Side-chain swaps in a minibinder designed against the spore protein Tlp

The target was the small, acid-soluble spore protein Tlp from Bacillota.

Target sequence: MAFNNKPKPDDRSDNAEKIQSMIQDTTENIQKAEESMQFTDSEQQREQIEAKNQRRRESIESFQAELQDET

Starting minibinder sequence: SLSEEEKLIIQKIAIFIYVSRIISIIEKKEGKNSSLAKDLRETYEIVSEILNKELSMEALEEAMDLIHKPAIKSTAIMEIYLQLDMALDKVEAQ

This is the structural model for those sequences.
Amino acid sequence: MAFNNKPKPDDRSDNAEKIQSMIQDTTENIQKAEESMQFTDSEQQREQIEAKNQRRRESIESFQAELQDET
Amino acid sequence: SLSEEEKLIIQKIAIFIYVSRIISIIEKKEGKNSSLAKDLRETYEIVSEILNKELSMEALEEAMDLIHKPAIKSTAIMEIYLQLDMALDKVEAQ
């Protein structure tokens, strides 16, 4: 996946769409990381992946709370 | 293909580039004396000490945890933080 320049969000009507996109992107990162754990033999690497995913879940919770405030 | 040491060095550089960008954005939006700007500059100093003293996957994860705490306070910062998170994963997959 290539990064693209996004339009600058300048008003509140675009914040909800931006937040929803970040939830989706973060969810995909969690799913990809979970899939990669099936191919690792290292318990240390699995623990690191799980810690990354826990941080990502905290981000999603924050995004979901922010999304509710924007609606 | 990249060696494990090369991956760690590239990930360290990416962290400093993205955190510097985050600080610049917040200082422009909220001023250099805002609580968030001060937190981010302090975080940068701590991350710098950690990564320059010991470069390892554990140190990189500690750095990302430290950046996450102030970053989650602002949607604009979190957008850049997520780009950093993805960039580090792409380097690791090399």
């Amino acid at each position: 996946m290539a990064f693209n320049n996004k339009p600058k969000p300048d008003d509140r009507s675009d914040n909800a769409e931006k937040i929803q996109s970040m939830i989706q992107d973060t969810t995909e990162n969690i799913q990809k990381a979970e899939e990669s754990m099936q191919f690792t033999d290292s318990e240390q690497q699995r623990e690191q992946i799980e810690a990354k995913n826990q941080r990502r879940r905290e981000s999603i919770e924050s995004f979901q709370a922010e999304l509710q405030d924007e609606t | 293909s990249l060696s494990e040491e090369e991956k760690l060095i590239i990930q360290k550089i990416a962290i400093f580039i993205y955190v510097s960008r985050i600080i610049s954005i917040i200082e422009k939006k909220e001023g250099k004396n805002s609580s968030l700007a001060k937190d981010l500059r302090e975080t940068y100093e701590i991350v710098s000490e950690i990564l320059n003293k010991e470069l390892s996957m554990e140190a990189l994860e500690e750095a990302m945890d430290l950046i996450h705490k102030p970053a989650i306070k602002s949607t604009a910062i979190m957008e850049i933080y997520l780009q950093l998170d993805m960039a580090l994963d792409k380097v690791e997959a090399q």

All structures and binding effects described here were computed rather than measured, and only experiments could confirm them.

(1) The swap H68->T, in helix 3 of the binder, greatly reduced predicted binding. In the starting design, the histidine lay against target R55 and formed a hydrogen bond with target S59. Threonine is shorter and has no ring, so it probably could not span these residues, although the variant gave no reliable complex in which to check this. The starting design remained the incumbent.

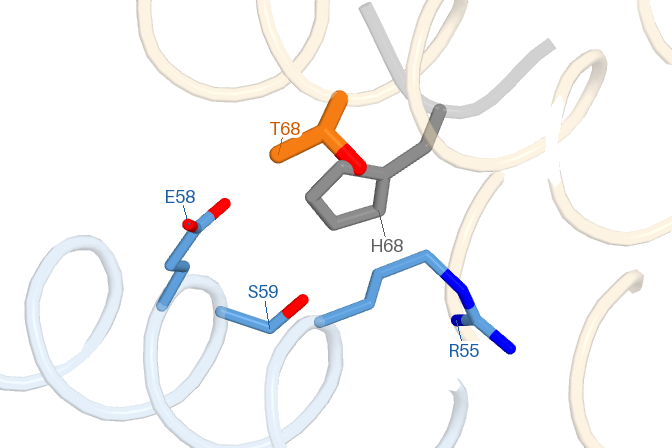
H68->T near target R55, E58 and S59, with the old side chain in gray, the new one in orange and target residues in blue. Dashes in these pictures mark polar contacts in a single prediction; a bond that most other predictions lack is treated as absent in the text.

(2) With I72->Y/D85->W, computed binding went down sharply. Binder I72 in helix 3 had rested on target S62, while D85 in helix 4 had formed a salt bridge with target R56. The variant could not be placed on the target with confidence. Crowding by the aromatic rings and loss of the charge pair were both plausible causes, but the effects of the two swaps could not be separated.

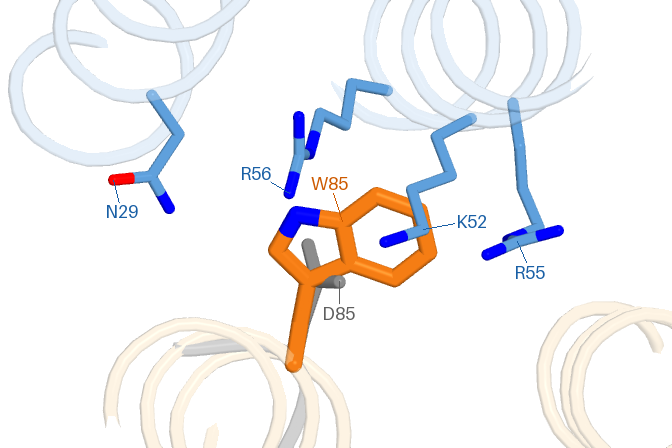
D85->W, with the variant superimposed on the earlier design's pose, beside target N29, K52, R55 and R56.

(3) The helix 4 variant L82->Q underperformed the incumbent in silico. Leucine had made hydrophobic contact with target M22 and F63, whereas the glutamine variant had no well-defined binding mode. A polar amide is costly to bury without a hydrogen-bonding partner, which may explain why it suited this nonpolar patch poorly.

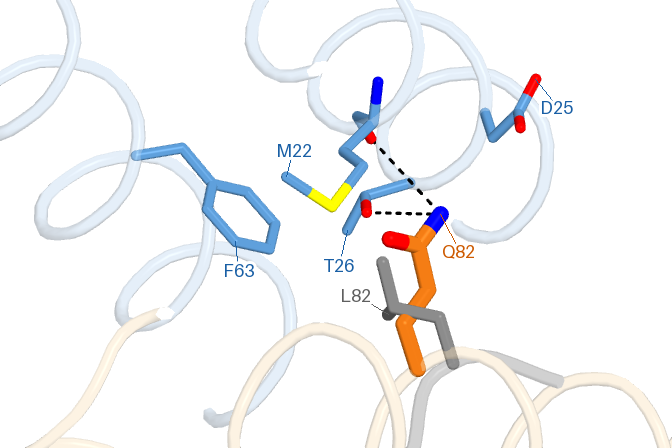
L82->Q among target M22, D25, T26 and F63.

(4) M64->E, in helix 3, left predicted binding essentially unchanged. Methionine had only grazed target R55, while glutamate lay against it and formed salt bridges with both target K52 and R55. Binder H68, I72 and L82 also gained contacts, but binder E61 lost its hold on target K52, and E79 its packing against target K18. The new acid may therefore have partly taken over a neighbor's role, with little net gain. The swap was not kept.

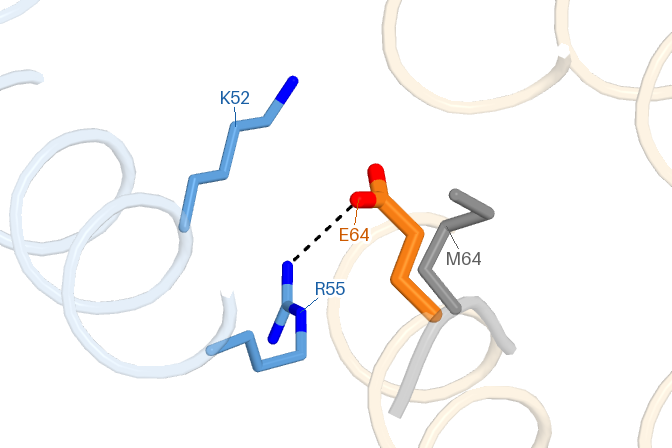
M64->E alongside target K52 and R55.

(5) The predicted effect of E58->M, in the binder's helix 3, was strongly negative. The glutamate had made only marginal contact with target Q48, and no dependable structure emerged for the methionine complex. So slight a contact did not explain the size of the loss, though an acid may be a better match than a hydrophobic chain for this polar stretch of the target.

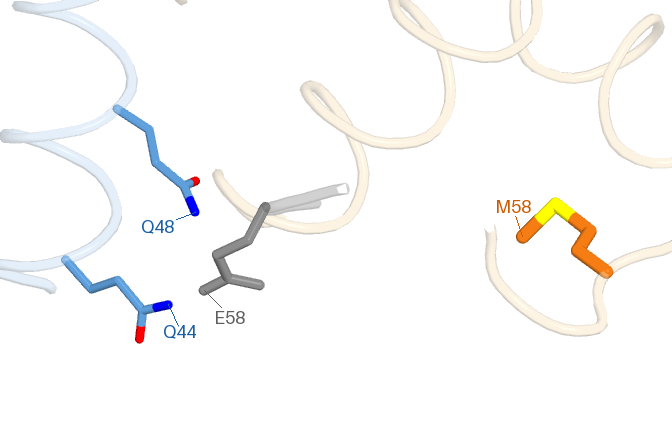
Binder E58->M, overlaid on the earlier design's pose, near target Q44 and Q48.

(6) I72->N was predicted to be damaging. The helix 3 isoleucine had sat against target S62, and with asparagine the arrangement of the two chains became uncertain. Although serine is polar, the result suggested that this site benefited more from a nonpolar surface fitted against the target helix than from a potential hydrogen-bonding group.

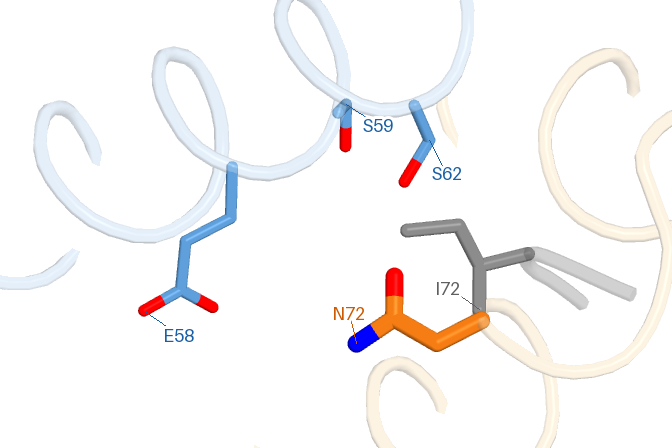
I72->N opposite target E58, S59 and S62.

(7) Computed binding went down with T75->W/K90->S, both in helix 4. Binder T75 had lightly brushed target I19, M22 and E66, while K90 had no persistent partner on the target. The new side chains could not be assigned reliable contacts. Tryptophan may have been too large for the space around position 75, but a contribution from the lysine swap could not be excluded.

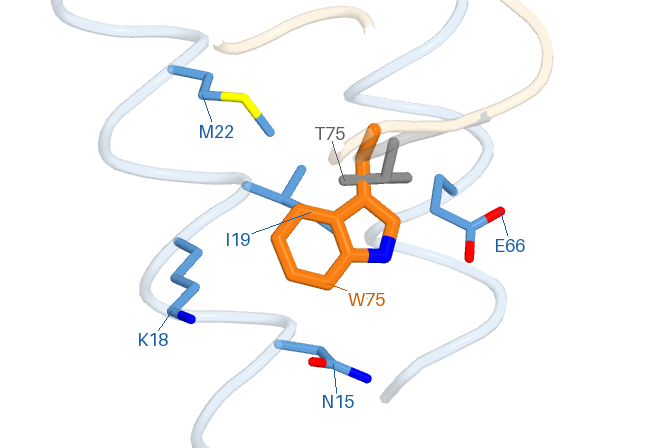
T75->W with target N15, K18, I19, M22 and E66.

(8) The helix 3 variant E61->R underperformed in silico by a wide margin. Glutamate had lain along target K52 and formed salt bridges with it and with target R55; the arginine variant yielded no convincing complex. A long, positively charged side chain facing these basic residues would be expected to cause both repulsion and crowding.

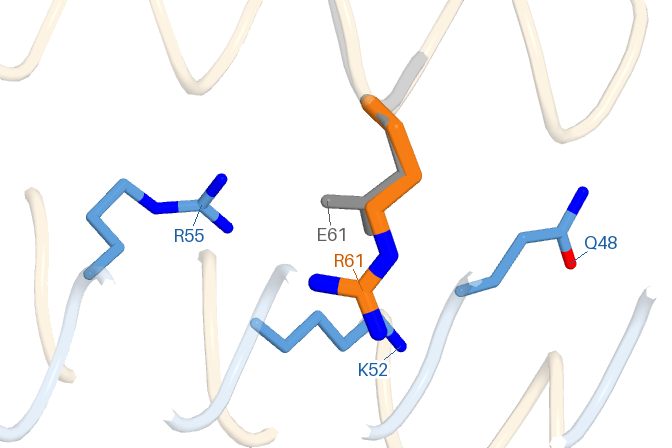
E61->R, placed on the earlier design's pose, with target Q48, K52 and R55.

(9) L82->Y was predicted to be tolerated, performing about as well as the incumbent. Tyrosine kept the leucine's contact with target M22 and gave up the one with F63, instead lying against target D25 and hydrogen bonding to it. Binder H68 and T75 also picked up contacts. Set beside the glutamine variant, this suggested that position 82 could accept a polar tip if the side chain retained a substantial hydrophobic body. Leucine stayed in the design.

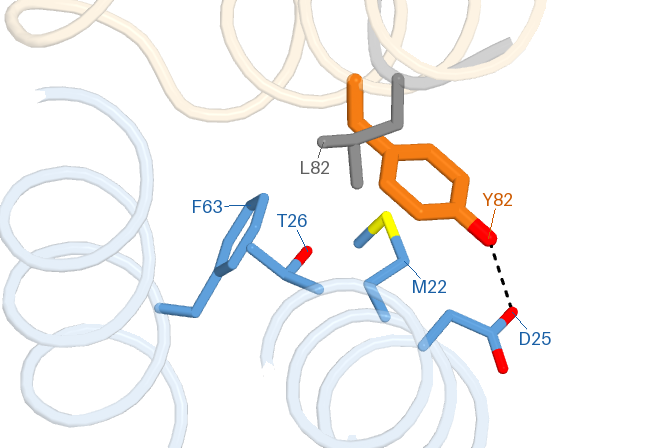
L82->Y beside target M22, D25, T26 and F63.

(10) Predicted binding was reduced by D89->H in helix 4. The aspartate had formed salt bridges with target K52 and R56, and its replacement left the binder without a clear position on the target. Histidine is mostly uncharged at neutral pH, so it was probably a poor substitute for a carboxylate facing these basic residues.

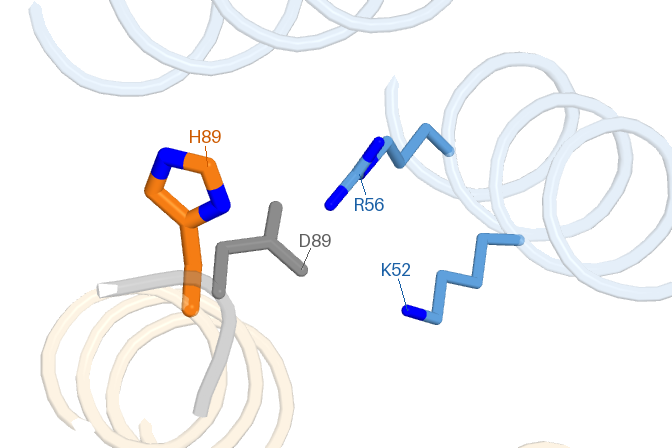
D89->H next to target K52 and R56.

(11) E61->W had a large negative predicted effect. It removed the glutamate's salt bridges with target K52 and R55, and the resulting complex was too uncertain to interpret. Tryptophan carries no positive charge, so repulsion could not account for both this result and that of arginine. Their shared bulk was one possible explanation.

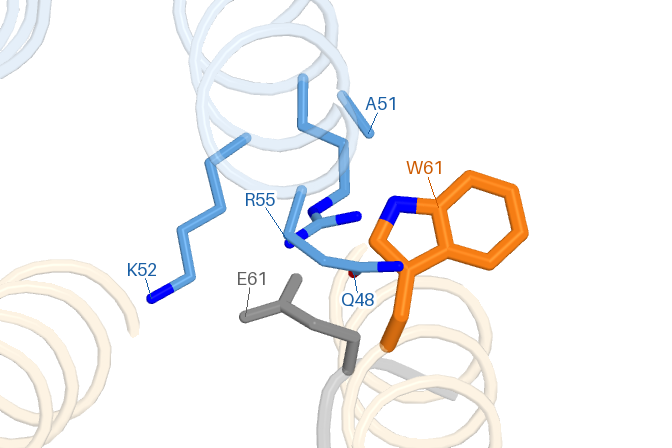
E61->W near target Q48, A51, K52 and R55.

(12) The pair M57->N/Q83->V was predicted to be severely damaging. Binder M57 in helix 3 had only skimmed target Q48, and Q83 in helix 4 had made no lasting contact, yet the variant lacked a trustworthy bound structure. The contacts did not account for this. Asparagine and valine both favor helices less than the residues they replaced, so either might have disturbed the binder's own structure.

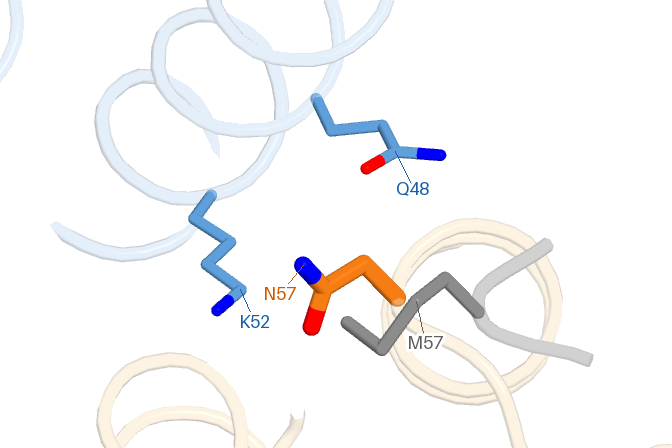
M57->N, superimposed on the earlier design's pose, near target Q48 and K52.

(13) I77->A, in helix 4, improved predicted binding. Neither isoleucine nor alanine engaged the target consistently, and binder E79 actually lost its packing and salt bridge with target K18. The gain thus had no evident source in the contacts. Alanine is small and favors helices, and it may have helped helix 4 settle within the binder. This variant replaced the starting design as the incumbent.

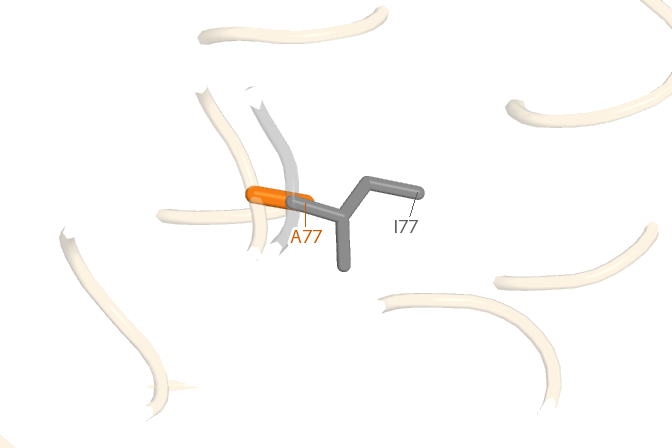
I77->A, with no target residue close enough to be drawn.

(14) Under M64->Q/H68->Q, both in helix 3, computed binding went down steeply. Binder M64 had been at the fringe of target R55, whereas H68 had lain against R55 and hydrogen bonded to target S59. Neither glutamine could be located reliably on the target. Loss of the histidine was the likelier cause, given the earlier single swaps at these positions, but this variant did not isolate it.

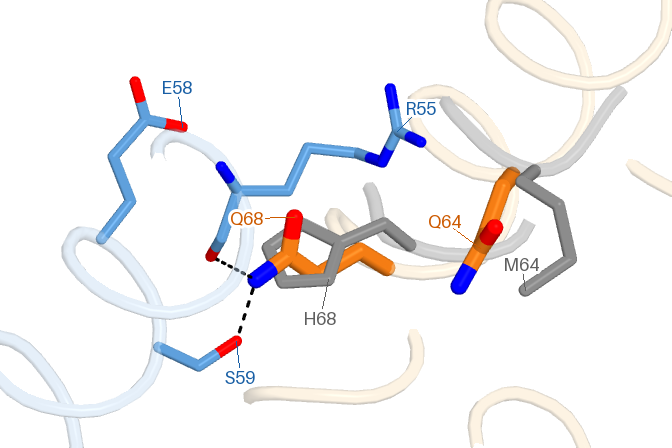
M64->Q/H68->Q facing target R55, E58 and S59.

(15) The variant carrying E61->S outperformed the incumbent in silico. The glutamate's salt bridge with target R55 gave way to hydrogen bonds from serine to target Q48 and R55, along with a backbone hydrogen bond to R55. Binder H68 gained a hydrogen bond to the backbone of target R55, and binder E79 again lay against target K18. A negative charge was therefore dispensable at position 61, at least alongside A77. Together with the arginine and tryptophan results, this suggested that a small polar residue let helix 3 fit the target better. The swap was carried forward with I77->A.

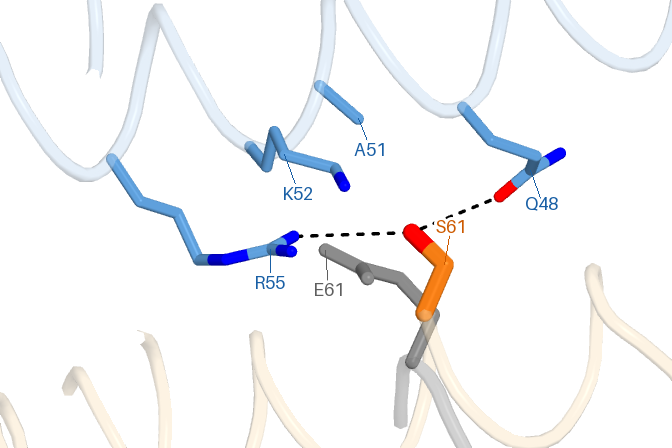
E61->S among target Q48, A51, K52 and R55.

(16) Predicted binding was heavily reduced by H68->E/I72->R in helix 3. The histidine had hydrogen bonded to target S59 and the backbone of target R55, while the isoleucine had covered target E58 and S62. No credible binding mode remained. The variant placed charges in a closely packed region, including an acid near target E58, and either swap or both could have been responsible.

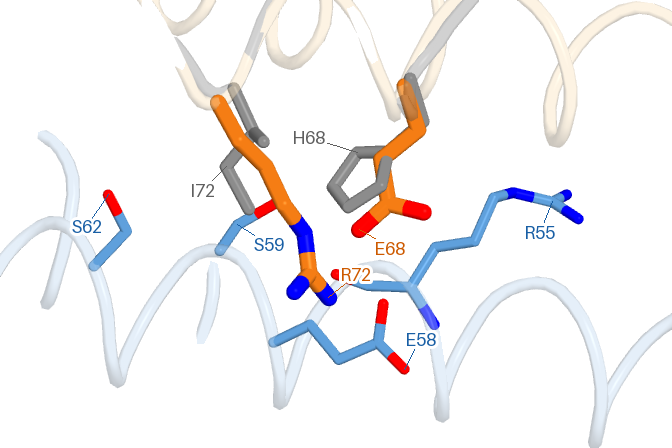
H68->E/I72->R, overlaid on the earlier design's pose, with target R55, E58, S59 and S62.

(17) After E30->Y, in the binder's helix 1, predicted binding was about the same. Neither residue made sustained contact with the target, which was engaged by helices 3 and 4. A position away from the interface could presumably absorb even this change in size and charge. The incumbent was retained.

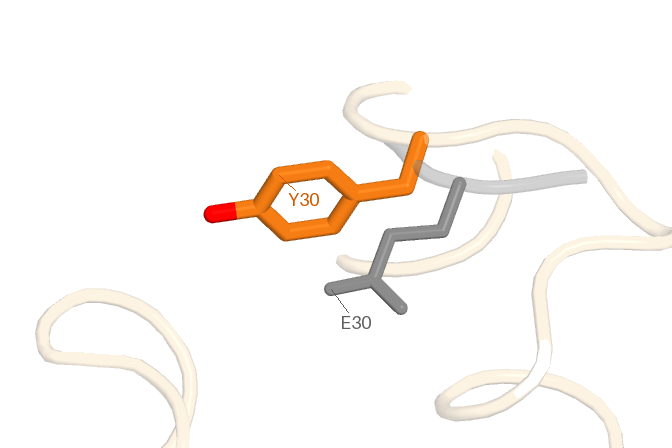
E30->Y, with no target residue within drawing distance.

(18) The helix 4 swaps M78->N/E79->M were predicted to be advantageous. Binder M78 had touched target F63; asparagine kept that contact, lay against target S59 and hydrogen bonded to both its side chain and backbone. Binder E79 had rested on target K18 and M22, with a salt bridge to K18; methionine gave up the charge pair but extended the packing to target I19 and F63. Binder H68, T75 and L82 gained contacts, while S61 lost its hydrogen bond to target Q48. The pair appeared to match an amide to the serine and a flexible nonpolar chain to the hydrophobic patch, though neither swap could be credited alone. Both entered the incumbent.

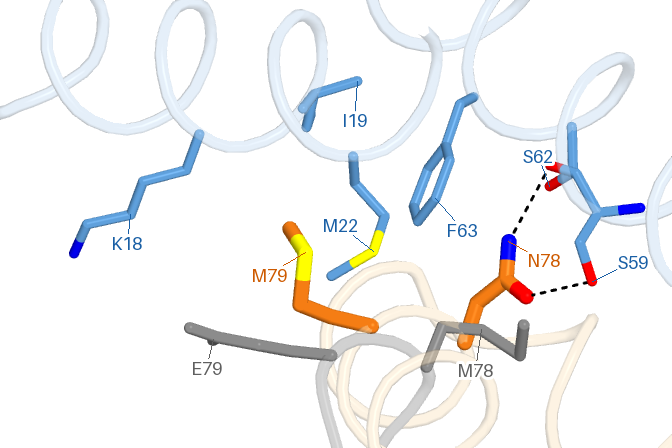
M78->N/E79->M with target K18, I19, M22, S59, S62 and F63.

(19) M79->Y had a roughly neutral predicted effect. Tyrosine preserved the methionine's contacts with target K18, M22 and F63, but not the one with I19. An aromatic ring seemed able to cover this patch about as well as a flexible chain, and methionine was kept.

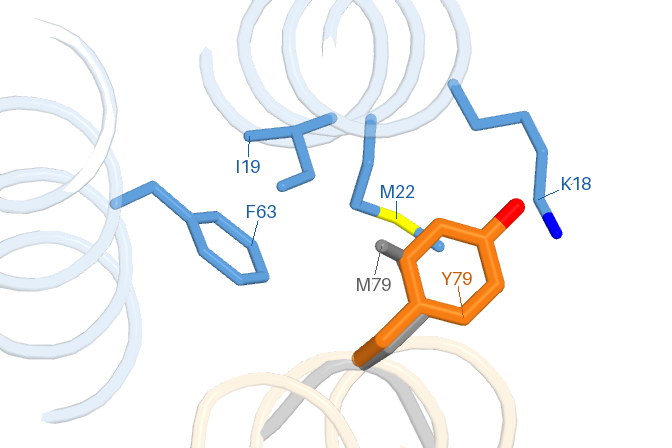
M79->Y against target K18, I19, M22 and F63.

The best design overall was variant 18, which carried E61->S/I77->A/M78->N/E79->M. It far outperformed the starting design in silico, and its interface was predicted with confidence.

Final sequence: SLSEEEKLIIQKIAIFIYVSRIISIIEKKEGKNSSLAKDLRETYEIVSEILNKELSMEALSEAMDLIHKPAIKSTAANMIYLQLDMALDKVEAQ

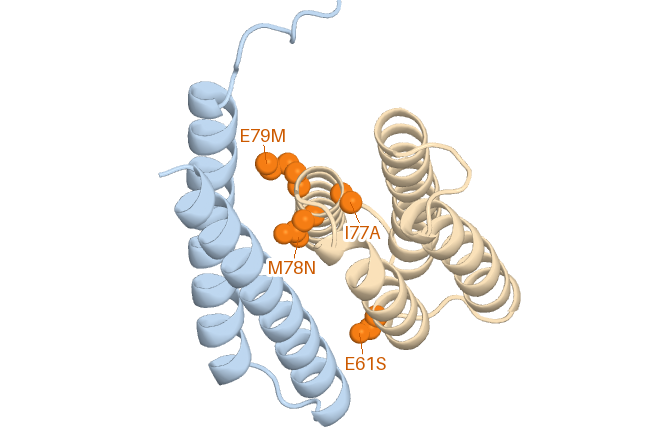
The whole final complex, with the target in pale blue, the binder in pale orange and side chains that differ from the start as orange spheres.

Overall, the predictions favored a binder whose helices 3 and 4 matched three regions of the target. Opposite the basic cluster of target K52, R55 and R56, the best design held acids at binder positions 65, 85 and 89 and a hydrogen-bonding tyrosine at 81, although only D89 among these was tested alone. Nearby, the predictions preferred a small polar residue at binder position 61, and glutamate over methionine at binder position 58, which hydrogen bonded to target Q44 in the final complex. An extra acid at 64 brought no net benefit.

Around target S59 and S62, they favored histidine at binder position 68 for combined packing and hydrogen bonding, and a nonpolar isoleucine at 72. Asparagine at 78 was favored when introduced together with methionine at 79. Over the hydrophobic patch of target I19, M22 and F63, the preference was for sizeable, largely nonpolar side chains at binder positions 79 and 82, flanked by T75 and M86, with tyrosine tolerated at either site. Away from direct contact, alanine was preferred to isoleucine at 77.

The predictions argued against bulky residues at binder position 61, replacement of H68, polar amides at 72 or 82, and loss of the acid at 89. They also called for caution with large aromatics at 72, 75 and 85 and with poor helix formers at 57 and 83, although these were examined only in paired swaps.